Side-chain swaps in a minibinder against an Enterococcus mobilization protein

Target, the mobilization protein or one domain of it: MAIDVSKLPLEERRKRYKRNEDSRRQNRPIKFRVDDCQYQELEKTADIFGLSVPMYVKKIAVDNAGKSLKYTDRQYKEINFHLLAIGRNLNQLVKTANYLRVQLNKKDTEIQKEEHQSVYLSFTTKQERLKRLYAEKNDLMIQIKSISDPLNRLEKELNKLWARL

Starting binder, 68 residues: MLSDKEKFIKILIKFLLKLIRKLKGDSSSDAKKILKEAKKEFKSGNISFEEFLEIVKKNIIKLIEKSI

A model of the two together, with the target as the first chain:
Amino acid sequence: MAIDVSKLPLEERRKRYKRNEDSRRQNRPIKFRVDDCQYQELEKTADIFGLSVPMYVKKIAVDNAGKSLKYTDRQYKEINFHLLAIGRNLNQLVKTANYLRVQLNKKDTEIQKEEHQSVYLSFTTKQERLKRLYAEKNDLMIQIKSISDPLNRLEKELNKLWARL
Amino acid sequence: MLSDKEKFIKILIKFLLKLIRKLKGDSSSDAKKILKEAKKEFKSGNISFEEFLEIVKKNIIKLIEKSI
């Protein structure tokens, strides 16, 4: 069901109209409206290309100026949807992988420190601490295997997009 | 002039290289080499796009596991 902007709270409608005023400072404005979800997807795609949202949209439109659209509106929307999903999946993957890498490096350092610690702790206490540290490391390794879910989704979306190009 | 498939591959390779750099492992140079070889095999027609993606996926998983 399409979102009807007129049914949004007045404050949210006012915020959207203020954004349109800022765009009018350019000599040759091009005006269109997107909802918040669409804007967030444009942000993610623009970040993939290292561009701001306005520059990304401008670049795509200008680079294709003078060319006919070779896809129906439906096919074009599908390609754009998959490009945005690719960016979202890649960003989430990097965030999760970097977090897990940091946590595992910390755990490996703790294990190395415990293994090389001299003998003022009892042997039983040392073994209990090492057992706990290795168990925590194994839990982190299990979490790393969950990285395959976003990679599988990314692979599936990329194959779908490739087949339609 | 690049086709849509050529544009897509160019963008995809750039993002995969960016992803490998962000993973910050000692093995990132090996992962970059594997990606570039897989790209070469794909562009030569020796592997399909699906085979290319499978190599890339396994490469990324190994990079994450090995950097840990």

The site is a mostly helical, hydrophobic surface. Binder helix 1 runs along target W162, L158, F49, L90 and V94, while helix 3 crosses target L158, E155, L151 and I147 and ends near R101. All structures and binding effects described here are computed, and none has been measured.

The first candidate, K57R, is predicted to impair binding severely. In helix 3, binder K57 lies against target L151 and E155, donates a hydrogen bond to N152 and forms a salt bridge with E155. The arginine variant cannot be placed reliably. Since the charge is conserved, the site may depend on lysine's reach and compact tip.

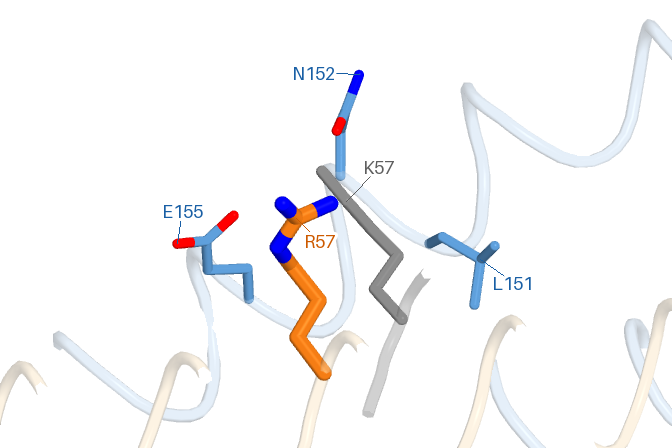
K57R near target L151, N152 and E155, with the old side chain gray, the new one orange and target residues blue. Throughout, dashed lines are the polar contacts of just the one model drawn; the description keeps to bonds found in a majority of the models.

L53R is computed to be strongly unfavorable. One turn earlier in helix 3, binder L53 rests on target E155 and L158. Arginine could in principle pair with the glutamate, but no dependable binding mode emerges, perhaps because a long, charged side chain is a poor neighbor for L158.

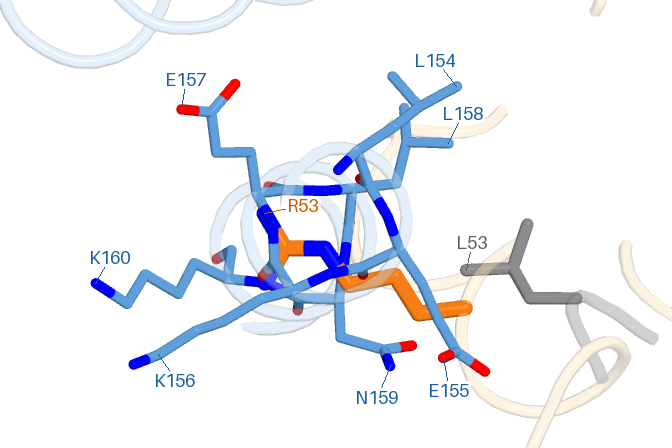
L53R overlaid on the earlier pose, beside target E155, L158 and N159.

Together, L19F and I68V leave predicted binding essentially unchanged and are not kept. In helix 1, binder F19 retains target V94 but loses L93. At the binder's C-terminus, the shorter V68 retains target L104 but loses R101 and I144. New helix 1 contacts with target L83 and G87 may offset these losses.

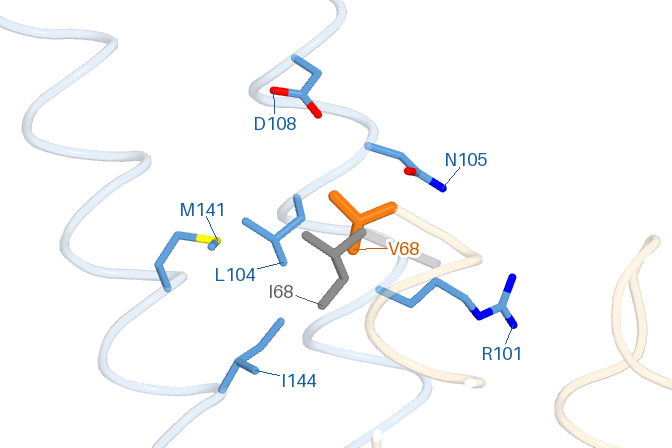
I68V near target R101, L104 and I144.

With I9N, the candidate comes out far behind in the prediction. Binder I9, in helix 1, sits against target W162, and the variant has no well-defined pose. A polar amide probably covers the indole poorly, and asparagine is also a weaker helix former.

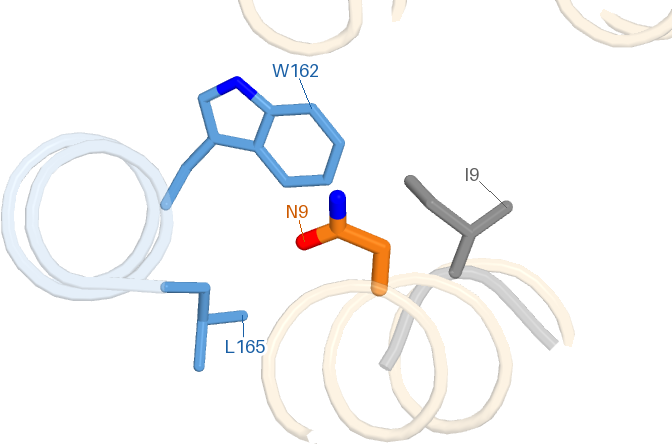
I9N overlaid on the earlier pose, with target W162 and L165.

The double swap F8L and F15A is predicted to bind worse. In helix 1, binder F8 touches target L158, L161, W162 and L165, and F15 touches I48 and L90. Both swaps remove hydrophobic surface, but the resulting pose is uncertain and neither can be blamed individually.

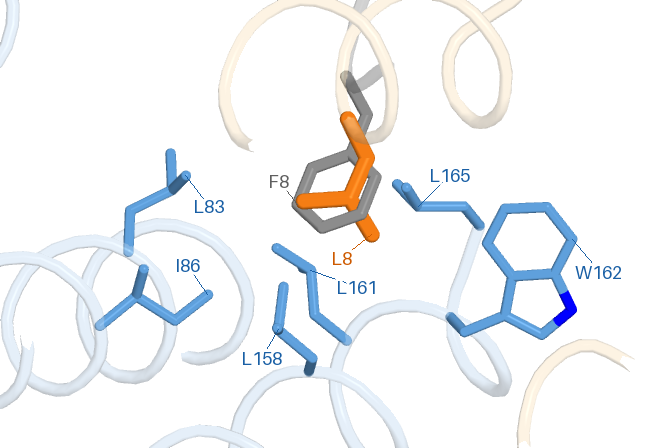
F8L among target L158, L161, W162 and L165.

F49L is markedly inferior by the score. Binder F49, in helix 3, lies against target L158 and W162, and the leucine variant finds no reliable placement. Hydrophobicity alone seems insufficient here, and the broad ring may be needed beside the tryptophan.

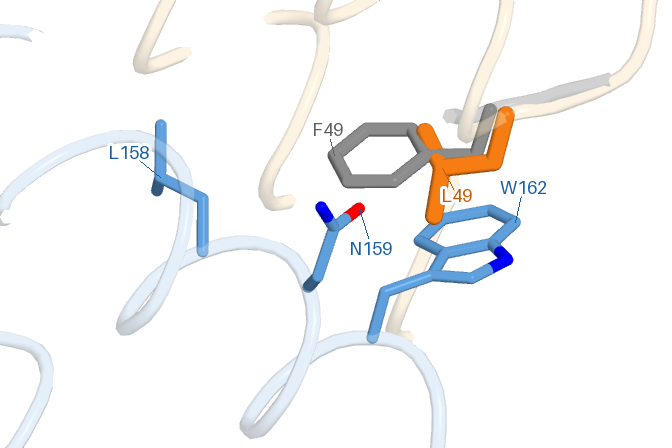
F49L overlaid on the earlier pose, with target L158, N159 and W162.

F15V is predicted to improve binding, and this candidate becomes the best design so far. The binder's phenylalanine lay against target I48 and L90, whereas valine only grazes G87 and L90. Elsewhere, binder I11 gains target L83, L23 gains V94 and K22 forms a hydrogen bond to N91, although binder L19 loses a contact with target L93. The smaller side chain may let helix 1 settle more comfortably.

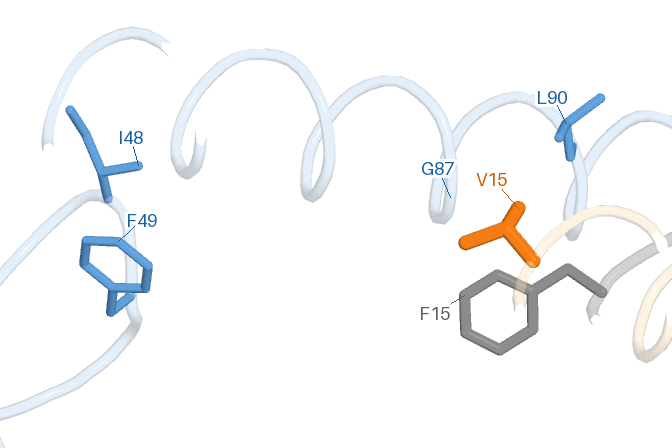
F15V near target I48, F49, G87 and L90.

Adding K7Q and L23F to this design is computed to be unfavorable, and both are dropped. In helix 1, binder K7 touches target Y76, while Q7 touches Y71 instead. Binder residue 23, in the following loop, meets target V94 as either leucine or phenylalanine. These contacts do not explain the decline.

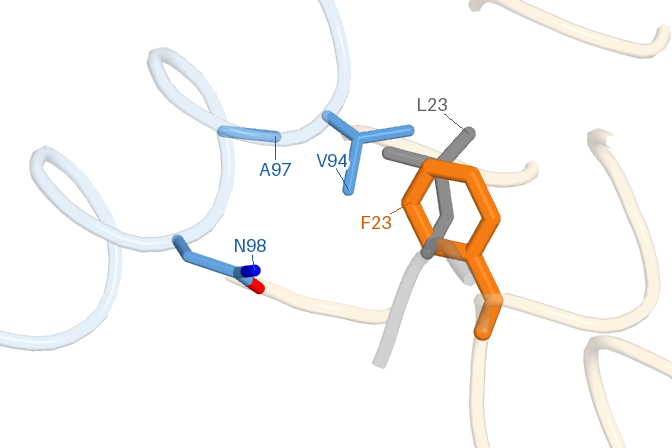
L23F near target V94, A97 and N98.

E50N with E54R makes no appreciable difference to the prediction and is not retained. Both binder positions lie in helix 3, and residue 50 stays at the fringe of target N159. Arginine removes the like-charge pairing of binder E54 with target E155 but hardly reaches that residue, suggesting that charge matters little at this edge.

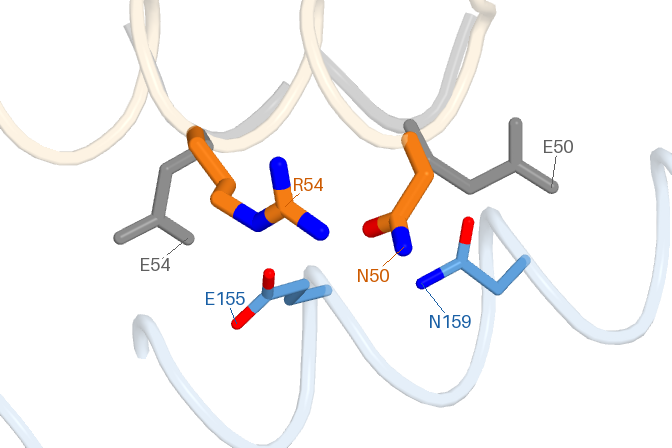
E50N and E54R beside target E155 and N159.

The L53Q candidate is predicted to bind much worse. The binder leucine that covers target E155 and L158 gives way to a neutral amide, and the pose becomes unreliable. Taken with L53R, this points to a need for a nonpolar side chain, beyond simply avoiding charge.

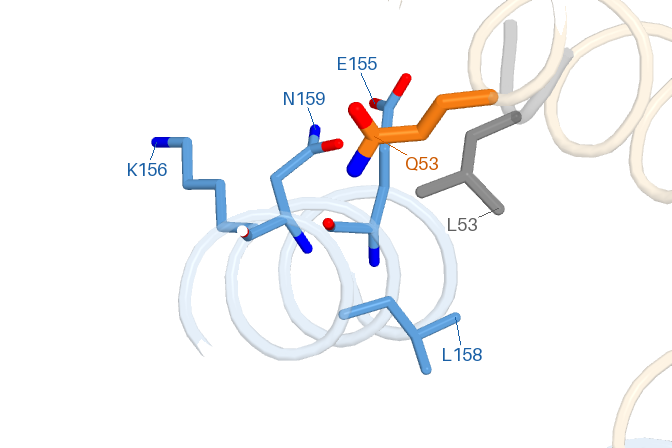
L53Q overlaid on the earlier pose, beside target E155, L158 and N159.

D4Y combined with F49M comes out well behind in the prediction, by a large margin. Binder D4, early in helix 1, touches target I79, and binder F49 covers target L158 and W162. No trustworthy pose is obtained. Losing the ring at 49 could suffice, as with F49L, but the tyrosine's effect cannot be separated.

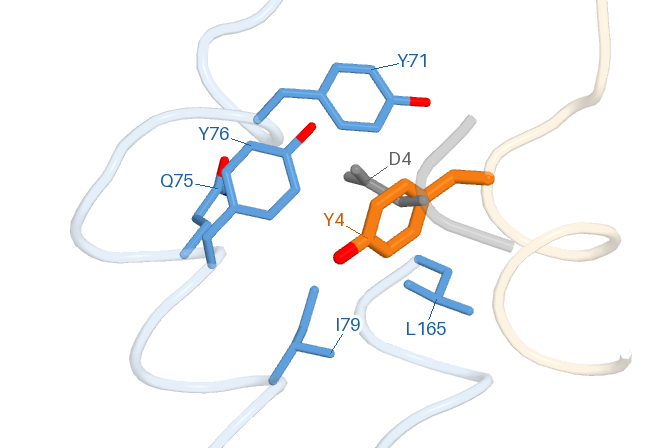
D4Y near target Y71, Y76, I79 and L165.

L12M paired with E54T is predicted to impair binding. In helix 1, binder M12 keeps leucine's contact with target L158, while T54 only skims E155. Binder D4 gains a salt bridge to target K70 and binder F49 reaches N159, but binder F8 and I11 leave target L83, and the K22 hydrogen bond to target N91 disappears. The flexible methionine may fit less snugly, though neither swap is isolated.

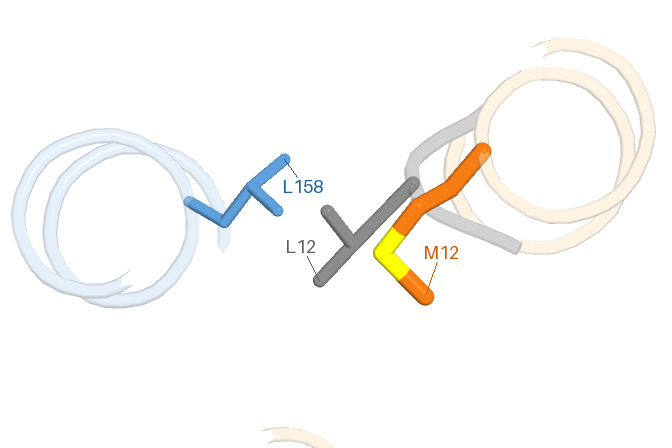
L12M against target L158.

K57R, now on the F15V background, is again far inferior by the score. Lysine's contacts with target L151, N152 and E155 give way to an unresolved pose, so the intolerance is not peculiar to the starting sequence.

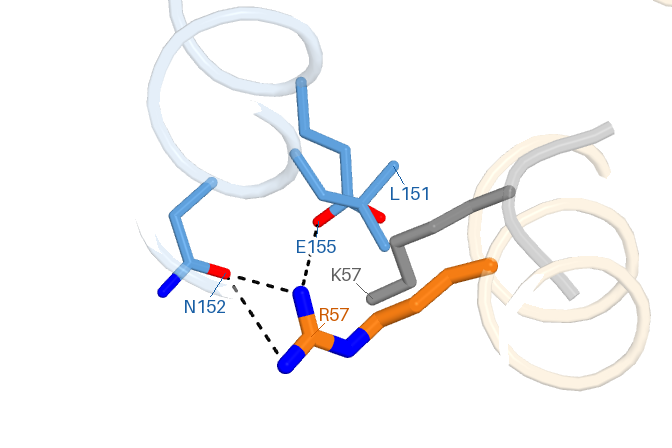
K57R with target L151, N152 and E155.

Combining K24Y with K57R is also computed to be highly unfavorable. Binder K24, in the loop after helix 1, lies against target R101 and forms a backbone hydrogen bond with it despite their like charges. Tyrosine removes that repulsion, yet the variant cannot be placed with confidence. K57R alone has a comparable effect, so little is learned about position 24.

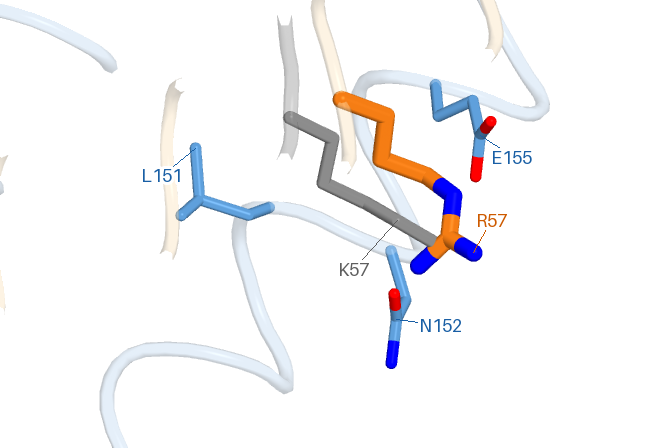
K57R overlaid on the earlier pose, with target L151, N152 and E155.

E50K with L53V comes out ahead in the prediction and is carried forward with F15V. Binder V53 preserves the contacts with target E155 and L158, consistent with a nonpolar requirement, while K50 remains marginal to N159. The target L83 and N91 contacts lost with L12M and E54T vanish here too, so they appear dispensable. The contacts do not account for the gain, and neither swap can take sole credit.

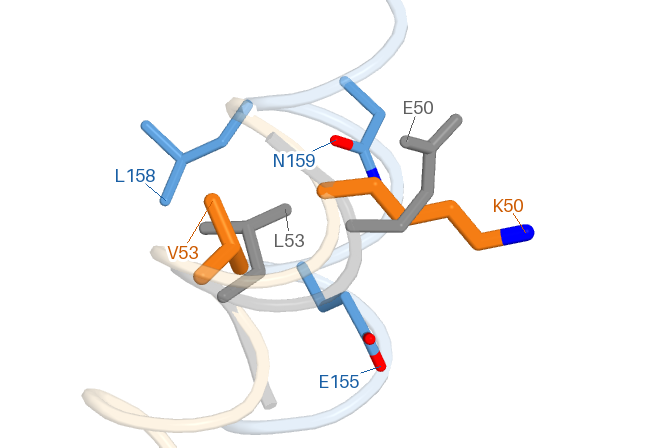
L53V and E50K beside target E155, L158 and N159.

On this background, L19F plus L23F is predicted to bind better and becomes the best design so far. Binder L19 reached only target L93, whereas F19 spans L90, L93 and V94. Binder F23 rests on target V94 and A97, which leucine merely brushed. Binder I68 gains target L100, while F8 loses target L158 and K57 loses target L151. Each swap appeared earlier with another partner and no predicted benefit, so the broader hydrophobic coverage may depend on having both rings or on the intervening swaps.

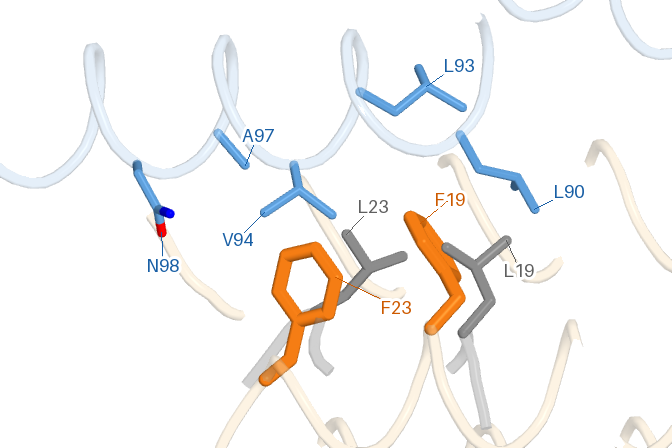
L19F and L23F along target L90, L93, V94 and A97.

I68L is computed to be about neutral, and isoleucine stays. The binder's terminal leucine keeps target L100, L104 and I144 and adds R101. This end seems to accommodate either aliphatic shape.

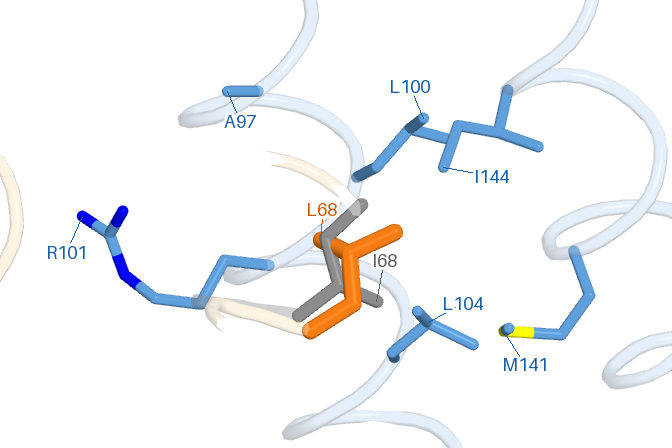
I68L among target L100, R101, L104 and I144.

The I61L candidate is inferior by the score. In helix 3, binder L61 keeps target L151 and adds I147, and binder K57 regains L151, but F23 loses target V94. Leucine's different branching may shift the binder at the expense of that aromatic contact.

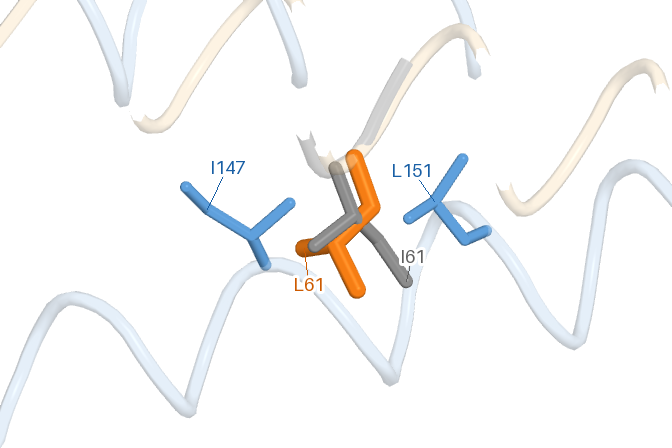
I61L beside target I147 and L151.

The best design overall carries F15V, L19F, L23F, E50K and L53V. It is predicted to bind far better than the starting binder, and its interface is modelled with confidence.

Final binder: MLSDKEKFIKILIKVLLKFIRKFKGDSSSDAKKILKEAKKEFKSGNISFKEFVEIVKKNIIKLIEKSI

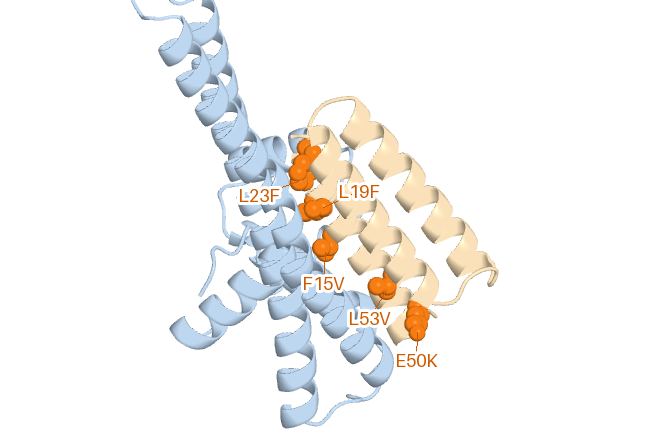
The final complex, with the target pale blue, the binder pale orange and side chains that differ from the start as orange spheres.

The predictions favor a binder that covers this target's hydrophobic surface with closely fitted side chains. Around target W162 and L158, they favor phenylalanine at binder 49, a nonpolar residue at 9 and a compact aliphatic one at 53, with F8 and L12 retained, although those two were only changed in pairs. Along target I48, F49 and L90 to A97, they favor valine at binder 15 and phenylalanines at 19 and 23 together. The main polar anchor is binder K57, facing target N152 and E155, with isoleucine preferred at binder 61 over target L151. Binder positions 50, 54 and 68 appear more permissive. The swaps to avoid, by these predictions, are arginine at 57, polar residues at 9 or 53, and loss of the aromatic ring at 49.